The surface this binder covers has two parts: a helical face, where leucines and alanines lie beside an arginine, and the edge of a neighbouring β-strand. It belongs to an ArsR family transcriptional regulator from Planctomycetota, and the sequence shown may be one domain of that protein.

Target sequence: MTGDSQAGFCARLLRVLADHTRLRVVRMLLDGERRAGEIGRRLGIEKTLLSHHLRVLREAGVVVGRRVGKSVVYSLAPAMRTTAQRAAIDLGCCRLQFDQDGTPAGTSAAKREGTAQ

Starting minibinder, 63 residues: DKFDKYIEIFASYVEIMAKNGAKSRRLSPELDDGARFDLDIEDGKLTMKIETKDGEIFILILN

Predicted complex (target, then binder):
Amino acid sequence: MTGDSQAGFCARLLRVLADHTRLRVVRMLLDGERRAGEIGRRLGIEKTLLSHHLRVLREAGVVVGRRVGKSVVYSLAPAMRTTAQRAAIDLGCCRLQFDQDGTPAGTSAAKREGTAQ
Amino acid sequence: DKFDKYIEIFASYVEIMAKNGAKSRRLSPELDDGARFDLDIEDGKLTMKIETKDGEIFILILN
């Protein structure tokens, strides 16, 4: 397999995540599994739209679903699990880090204002 | 939340690198939304760091 094929696969995974809603779903699952209903409520999106995005994520191998009673519980696929710090998604072929470790949007201001540039 | 846009840009560079091969280089353009990104290709590793106009940091790394 050439580097073309591997990088092409990585770009396809990245484009699955290059969607506002799908990225939010994946980031929510960094903390652990969640029921589909909870995901929809926290993101403020309707069930039909959420089901569409979950299907895309599942078909791409990013999430897995498990039935529990009448609902489905979603988690990141084992190959996609993050580190204990929850600030990164490891796709195998690449790594995405959102906000430096322990640095939500507000904390970056401290680094921005106090660091040599 | 503009991170989906930044992931799309990164994917585009990954595709370009896949087609043309990785060469050492560093780019630091400014985006239309005021964010700056630093692209660094070194030793076959592609790293993209984005600093938004609000100071948020987002890092993407191709292994």

Nothing here is measured in a lab; structures and outcomes alike are computed predictions.

At the start, the binder's first helix lies across the helical face, with its Glu8, Ser12 and Glu15 around target Arg15. Its fourth strand pairs with the backbone of target Arg95 and Gln97. All mutations are in the binder, and each mutant is built on and compared with the working design, the best sequence so far.

Does L62I, in the fourth strand, gain or lose predicted affinity? Neither, so Leu62 stays. The leucine rests against target Cys10, whereas isoleucine, which branches closer to the backbone, meets Cys94 instead. One nonpolar contact seems simply to replace another.

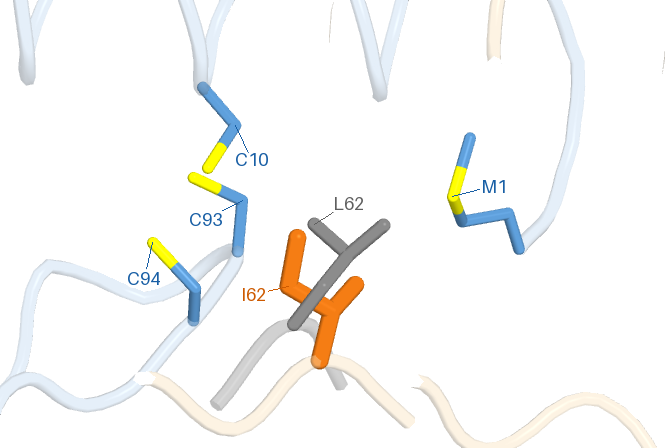
L62I near target Cys10, Cys93 and Cys94, with the old side chain gray, the new one orange and target residues blue. Only one of the repeated predictions is pictured each time, with dashes for its possible hydrogen bonds; some don't hold up in repeat predictions, and the text doesn't count them.

Is the L62M mutant predicted to bind more tightly than the working design? Yes, and it takes over. Methionine keeps the contact with target Cys10 and adds Ala7 and Cys94. Its long, flexible side chain probably helps by reaching helix and strand together.

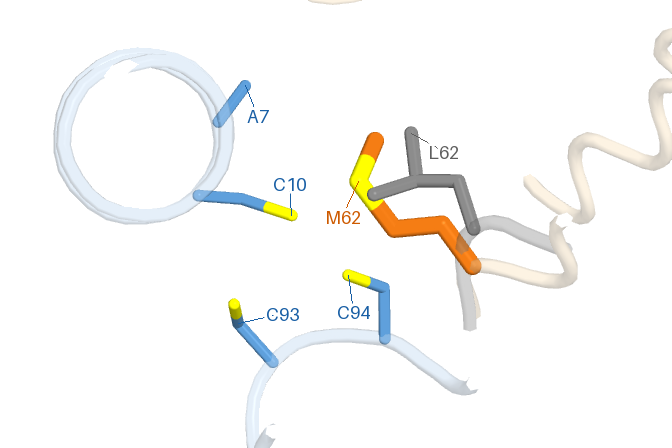
L62M with target Ala7, Cys10, Cys93 and Cys94.

What effect do D4A and T47A have on modelled binding? An unfavourable one, and both are dropped. In the first helix, Ala4 touches target Ala18, Asp19 and His20 just as aspartate does, while binder position 47, in the third strand, has no lasting contact either way. Binder Glu8 loses its salt bridge to target Arg15, but neither mutation can be blamed alone.

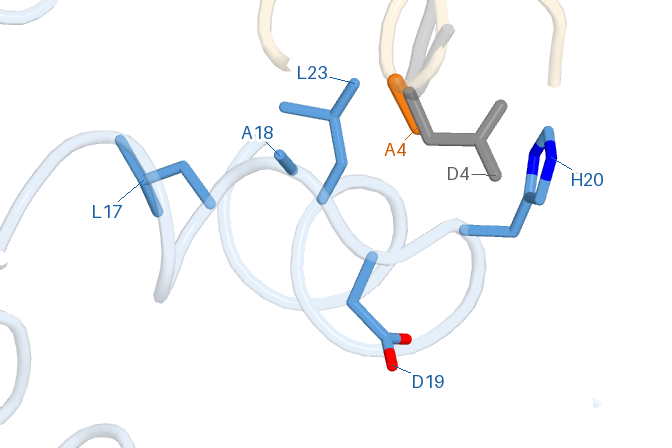
D4A beside target Ala18, Asp19 and His20.

Does predicted affinity rise or fall with F10Q, in the first helix? It falls sharply, and Phe10 is kept. The ring lies against target Leu96, whereas the glutamine mutant cannot be placed reliably on the target. A polar amide is probably a poor substitute in this oily spot.

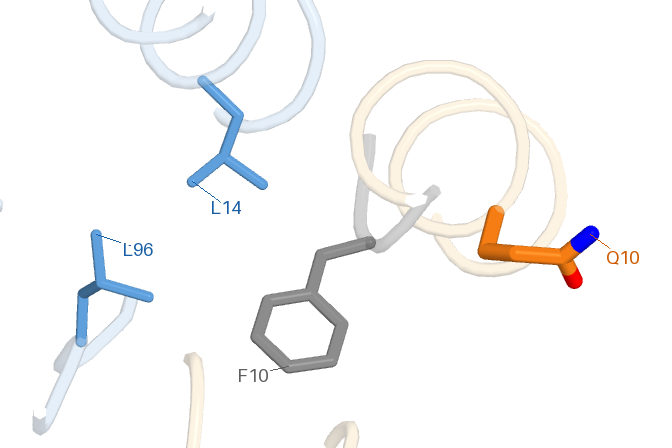
F10Q overlaid on the earlier pose, with target Leu14 and Leu96.

Do V14T, E15L, G55A and I59V together tighten predicted binding? No, they weaken it greatly, leave the binding position uncertain and are discarded. In the working design's helix, Val14 touches target Ala7, Ala11 and Leu14, and Glu15 pairs with target Arg15. In its fourth strand, Gly55 grazes target Gly102 and Ile59 bonds to the backbone of target Gln97. Lost nonpolar packing or charge pairing could each contribute.

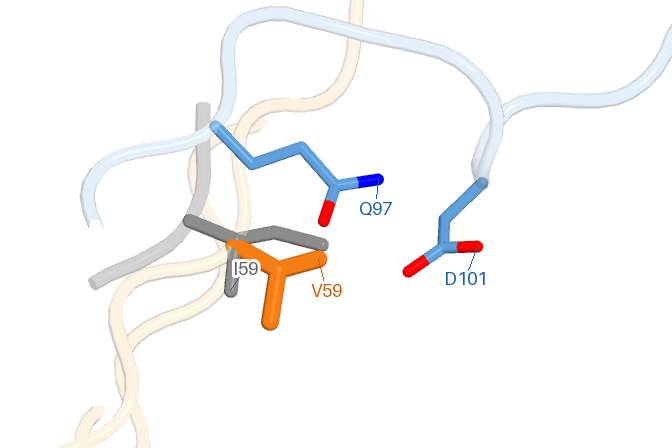
I59V overlaid on the earlier pose, with target Gln97 and Asp101.

How does V14I alone affect computed binding? Favourably, and it joins the working design. Isoleucine keeps only target Ala7 among valine's partners, but binder Ala11 and Glu15 now touch target Ala11, and binder Glu8 rests against target Arg15. The larger side chain may settle the helix differently.

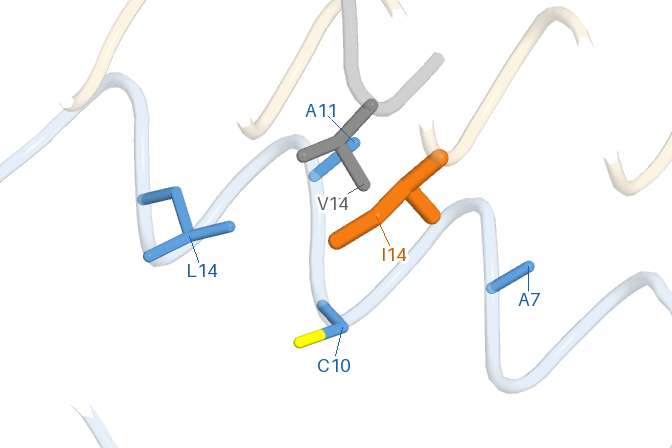
V14I among target Ala7, Cys10, Ala11 and Leu14.

Is affinity expected to be gained or lost with E15H and A18M, both in the first helix? Lost, by a wide margin, so neither stays. Met18 presses on target Asp4 and Ala7, which alanine only brushes, but His15 gives up the contact with target Ala11 and the salt bridge to Arg15. Histidine cannot supply a negative charge, a plausible cause, though the methionine may also interfere.

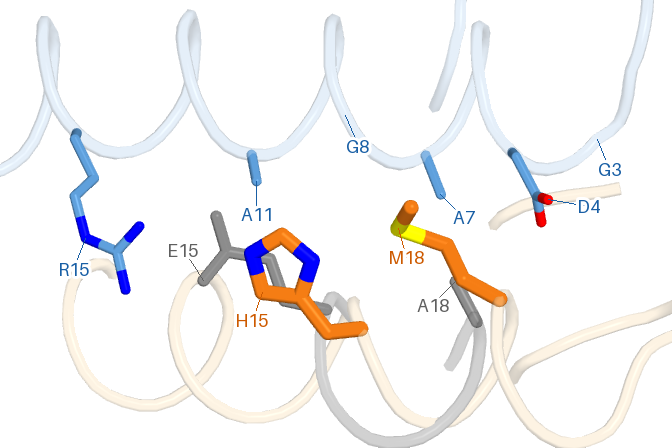
E15H and A18M with target Asp4, Ala7, Ala11 and Arg15.

Should L46I, in the third strand, bind more tightly in the model? No, less tightly, and Leu46 remains. Neither residue makes a persistent contact with the target, so the contacts do not explain this result.

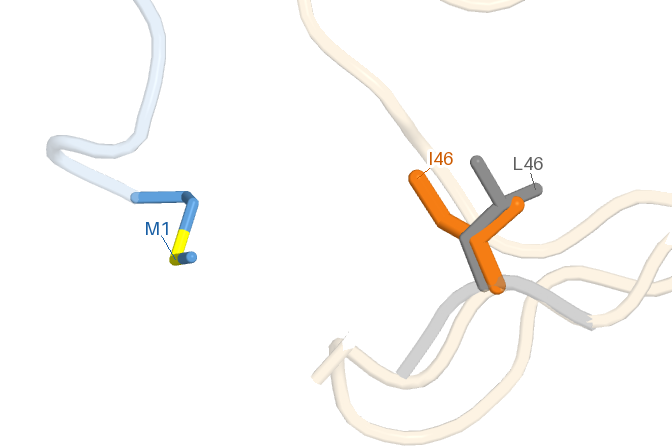
L46I with target Met1.

What do D4E and I14V do to predicted binding? It suffers, and the pair is set aside. Glu4 keeps aspartate's contacts with target Ala18 and Asp19 and adds a hydrogen bond to His20. Val14 touches target Ala11 as well as Ala7, but binder Glu8 and Ala11 lose packing. Undoing the earlier gain at position 14 is the likelier cause.

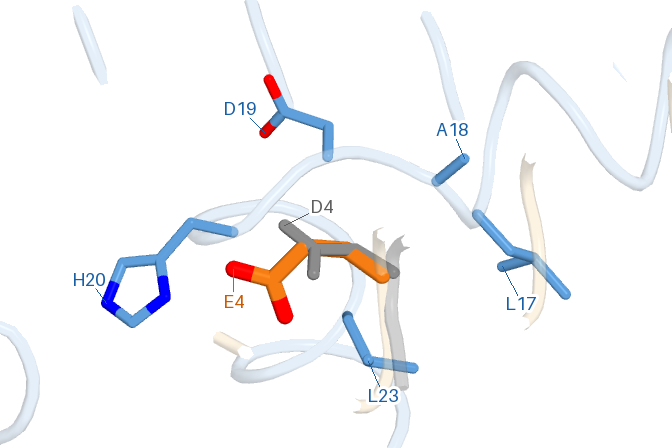
D4E beside target Ala18, Asp19 and His20.

Does E8F, in the first helix, raise or lower computed affinity? It lowers it greatly and is not kept. Phenylalanine lies against target Arg15 and Ala18 without glutamate's salt bridge, while binder Leu60 loses target Leu14 and Cys94. The bulky ring may disturb the fit farther along the interface.

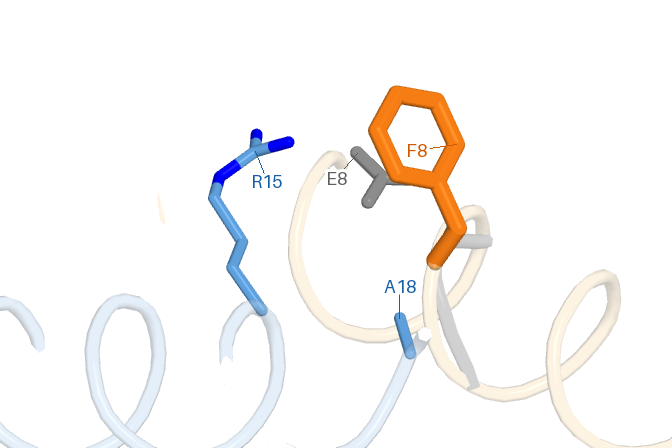
E8F with target Arg15 and Ala18.

Is tighter binding predicted for K2N with E56H? Yes, and both are carried forward. Binder position 2, in the opening loop, has no stable partner before or after. In the fourth strand, Glu56 sits near the like charge of target Asp99, whereas histidine hydrogen-bonds to it and touches target Pro104. Relief of that repulsion is a reasonable explanation, though H56 is not tested apart from its companion.

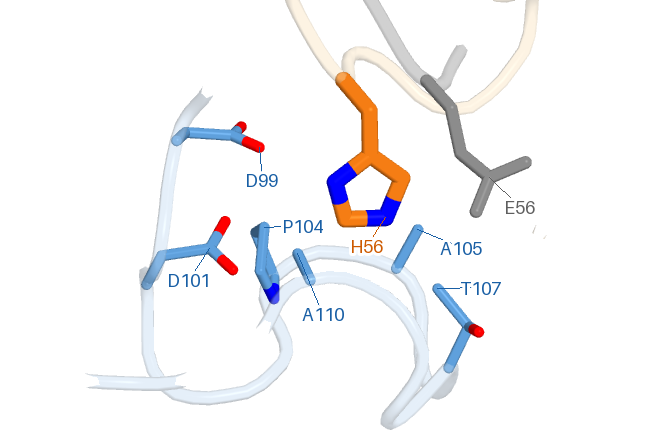
E56H near target Asp99, Asp101 and Pro104.

How does modelled binding respond to I7A and D54M? Very unfavourably, so both are rejected. From the first helix, Ile7 nestles among target Leu14, Leu17, Ala18, Leu23 and Leu96, of which alanine reaches only Ala18. Binder loop position 54 merely loses a glancing contact with target Thr107, so the emptied hydrophobic pocket is the stronger suspect.

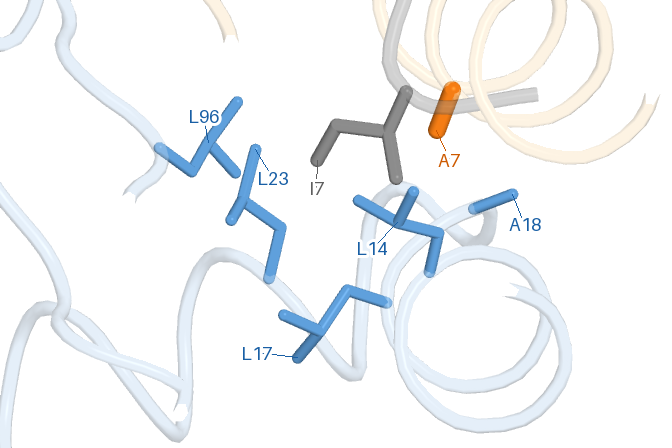
I7A among target Leu14, Leu17, Ala18, Leu23 and Leu96.

Does I7M gain or lose predicted affinity? It loses a great deal, and Ile7 stays. Methionine retains target Ala18 and Leu96 but misses Leu14, Leu17 and Leu23. The pocket apparently needs isoleucine's branched shape as well as its oiliness.

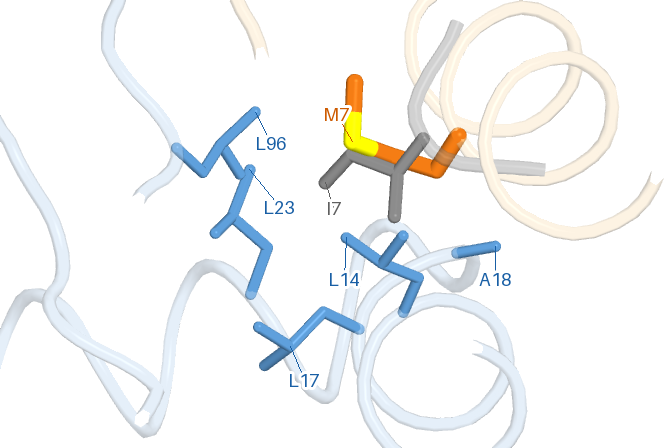
I7M among target Leu14, Leu17, Ala18, Leu23 and Leu96.

Is the E8L mutant expected to bind more tightly? No, about as tightly, so the working design is unchanged. Leucine gives up the salt bridge but still lies against target Arg15 and adds Ala18. Nonpolar packing seems able to replace the charge here, which suggests that phenylalanine's trouble is its size or shape.

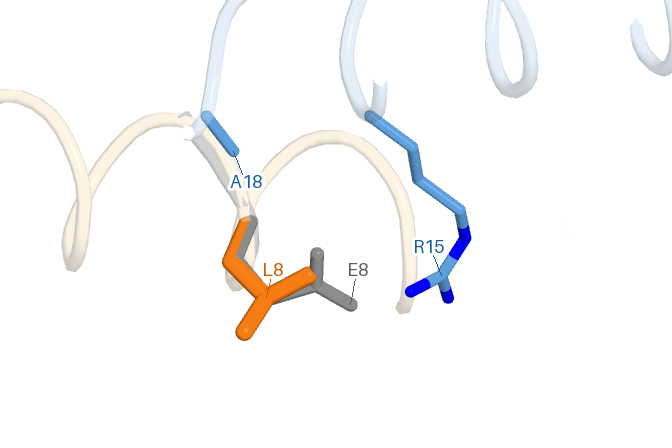
E8L with target Arg15 and Ala18.

What is the predicted effect of combining D4S, E8L, F58L and I59L? Binding improves, and all four enter the working design. Ser4 keeps target Ala18 and Asp19 but loses His20, and Leu8 again trades its salt bridge for packing. Leu58 touches target Leu96 as well as Phe98, Leu59 adds packing to its backbone bond with target Gln97, and binder Asn63 gains hydrogen bonds to target Gly92 and Cys93. A better-seated strand may be responsible, but the credit belongs to the group.

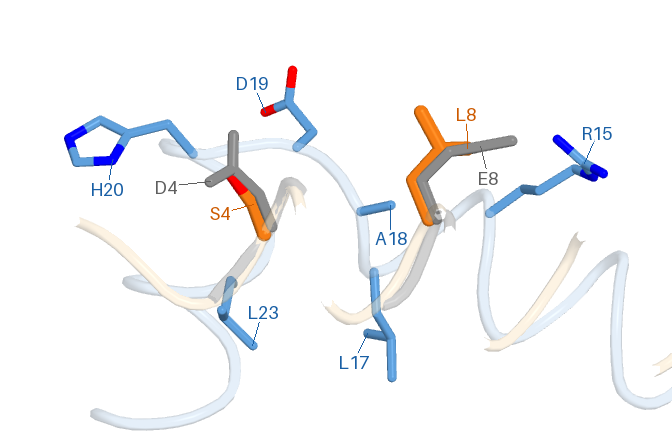
D4S and E8L with target Arg15, Ala18, Asp19 and His20.

Does computed affinity go up or down with M62V? Down, so Met62 is retained. Methionine rests on target Cys10, while valine only skims Cys93 and Cys94. It is probably too short to reach the target's helix.

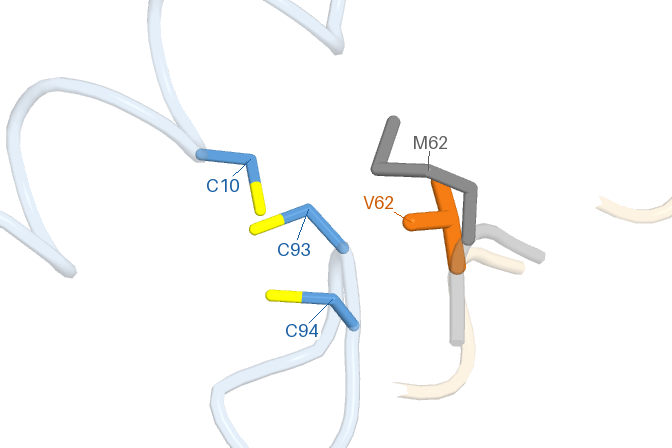
M62V with target Cys10, Cys93 and Cys94.

Does D1P, at the binder's tip, make for a tighter modelled complex? No, a looser one, and Asp1 stays. Aspartate has no settled contact, and proline hardly reaches target His20. Farther away, binder Phe10 and Leu58 lose target Leu96, but the local contacts offer no clear reason.

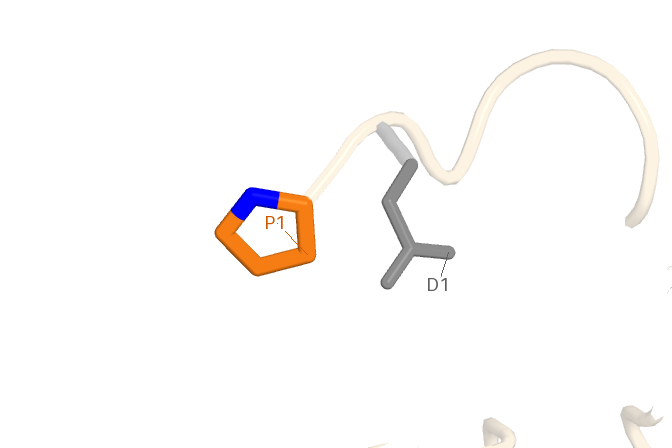
D1P with the old binder overlaid on the new pose and no target residue close enough to draw.

How do F3Y, L60F, M62I and N63S affect predicted binding? It suffers badly, and none is adopted. In the helix, Tyr3 keeps phenylalanine's contacts with target Arg27 and Phe98. In the strand, Phe60 retains target Leu96 but exchanges Leu14 and Cys94 for Phe98, and Ile62 shifts from target Cys10 to Cys94. Terminal Ser63 loses asparagine's hydrogen bonds to target Gly92 and Cys93. The strand's fit seems to deteriorate in several places at once.

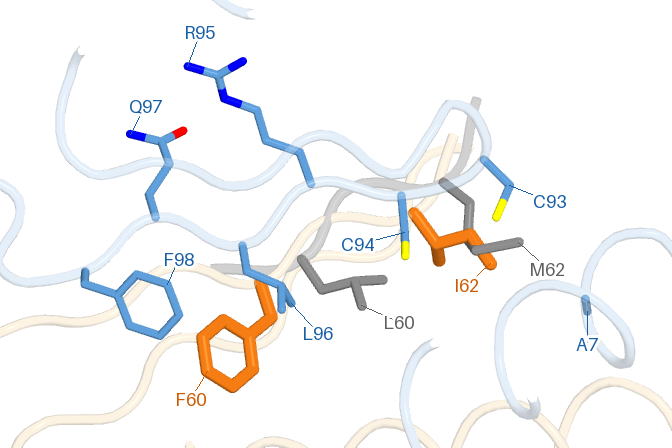
L60F and M62I with target Ala7, Cys94, Leu96 and Phe98.

The best design overall therefore carries K2N, D4S, E8L, V14I, E56H, F58L, I59L and L62M. It is predicted to bind far better than the start, with a confidently modelled interface.

Final sequence: DNFSKYILIFASYIEIMAKNGAKSRRLSPELDDGARFDLDIEDGKLTMKIETKDGHILLLIMN

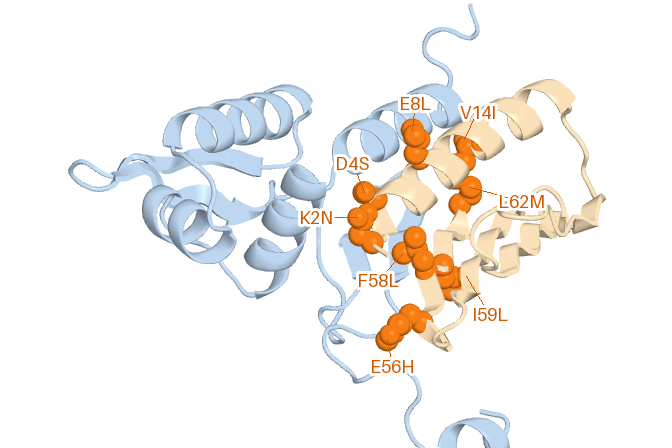
The final complex, with the target pale blue, the binder pale orange and side chains that differ from the start as orange spheres.

For this target, the predictions favour a binder that holds both the helical face and the strand edge. On the binder's helix, they favour Ile7 in the leucine-rich pocket, Phe10 against target Leu96 and Ile14 against target Ala7. Binder Ser12 and Glu15 supply polar partners for target Arg15, while position 8 accepts glutamate or leucine.

Along the binder's strand, they favour backbone pairing at positions 57, 59 and 61, leucines at 58 to 60, a long, flexible Met62 reaching target Cys10, and Asn63 bonding at the end, although the evidence for the leucines and the asparagine comes from combined mutations. They argue against a small or unbranched residue at binder position 7, an aromatic ring at 8, a polar amide at 10, a short side chain at 62 and, more tentatively, removing the negative charge at 15 or leaving one at 56 beside target Asp99.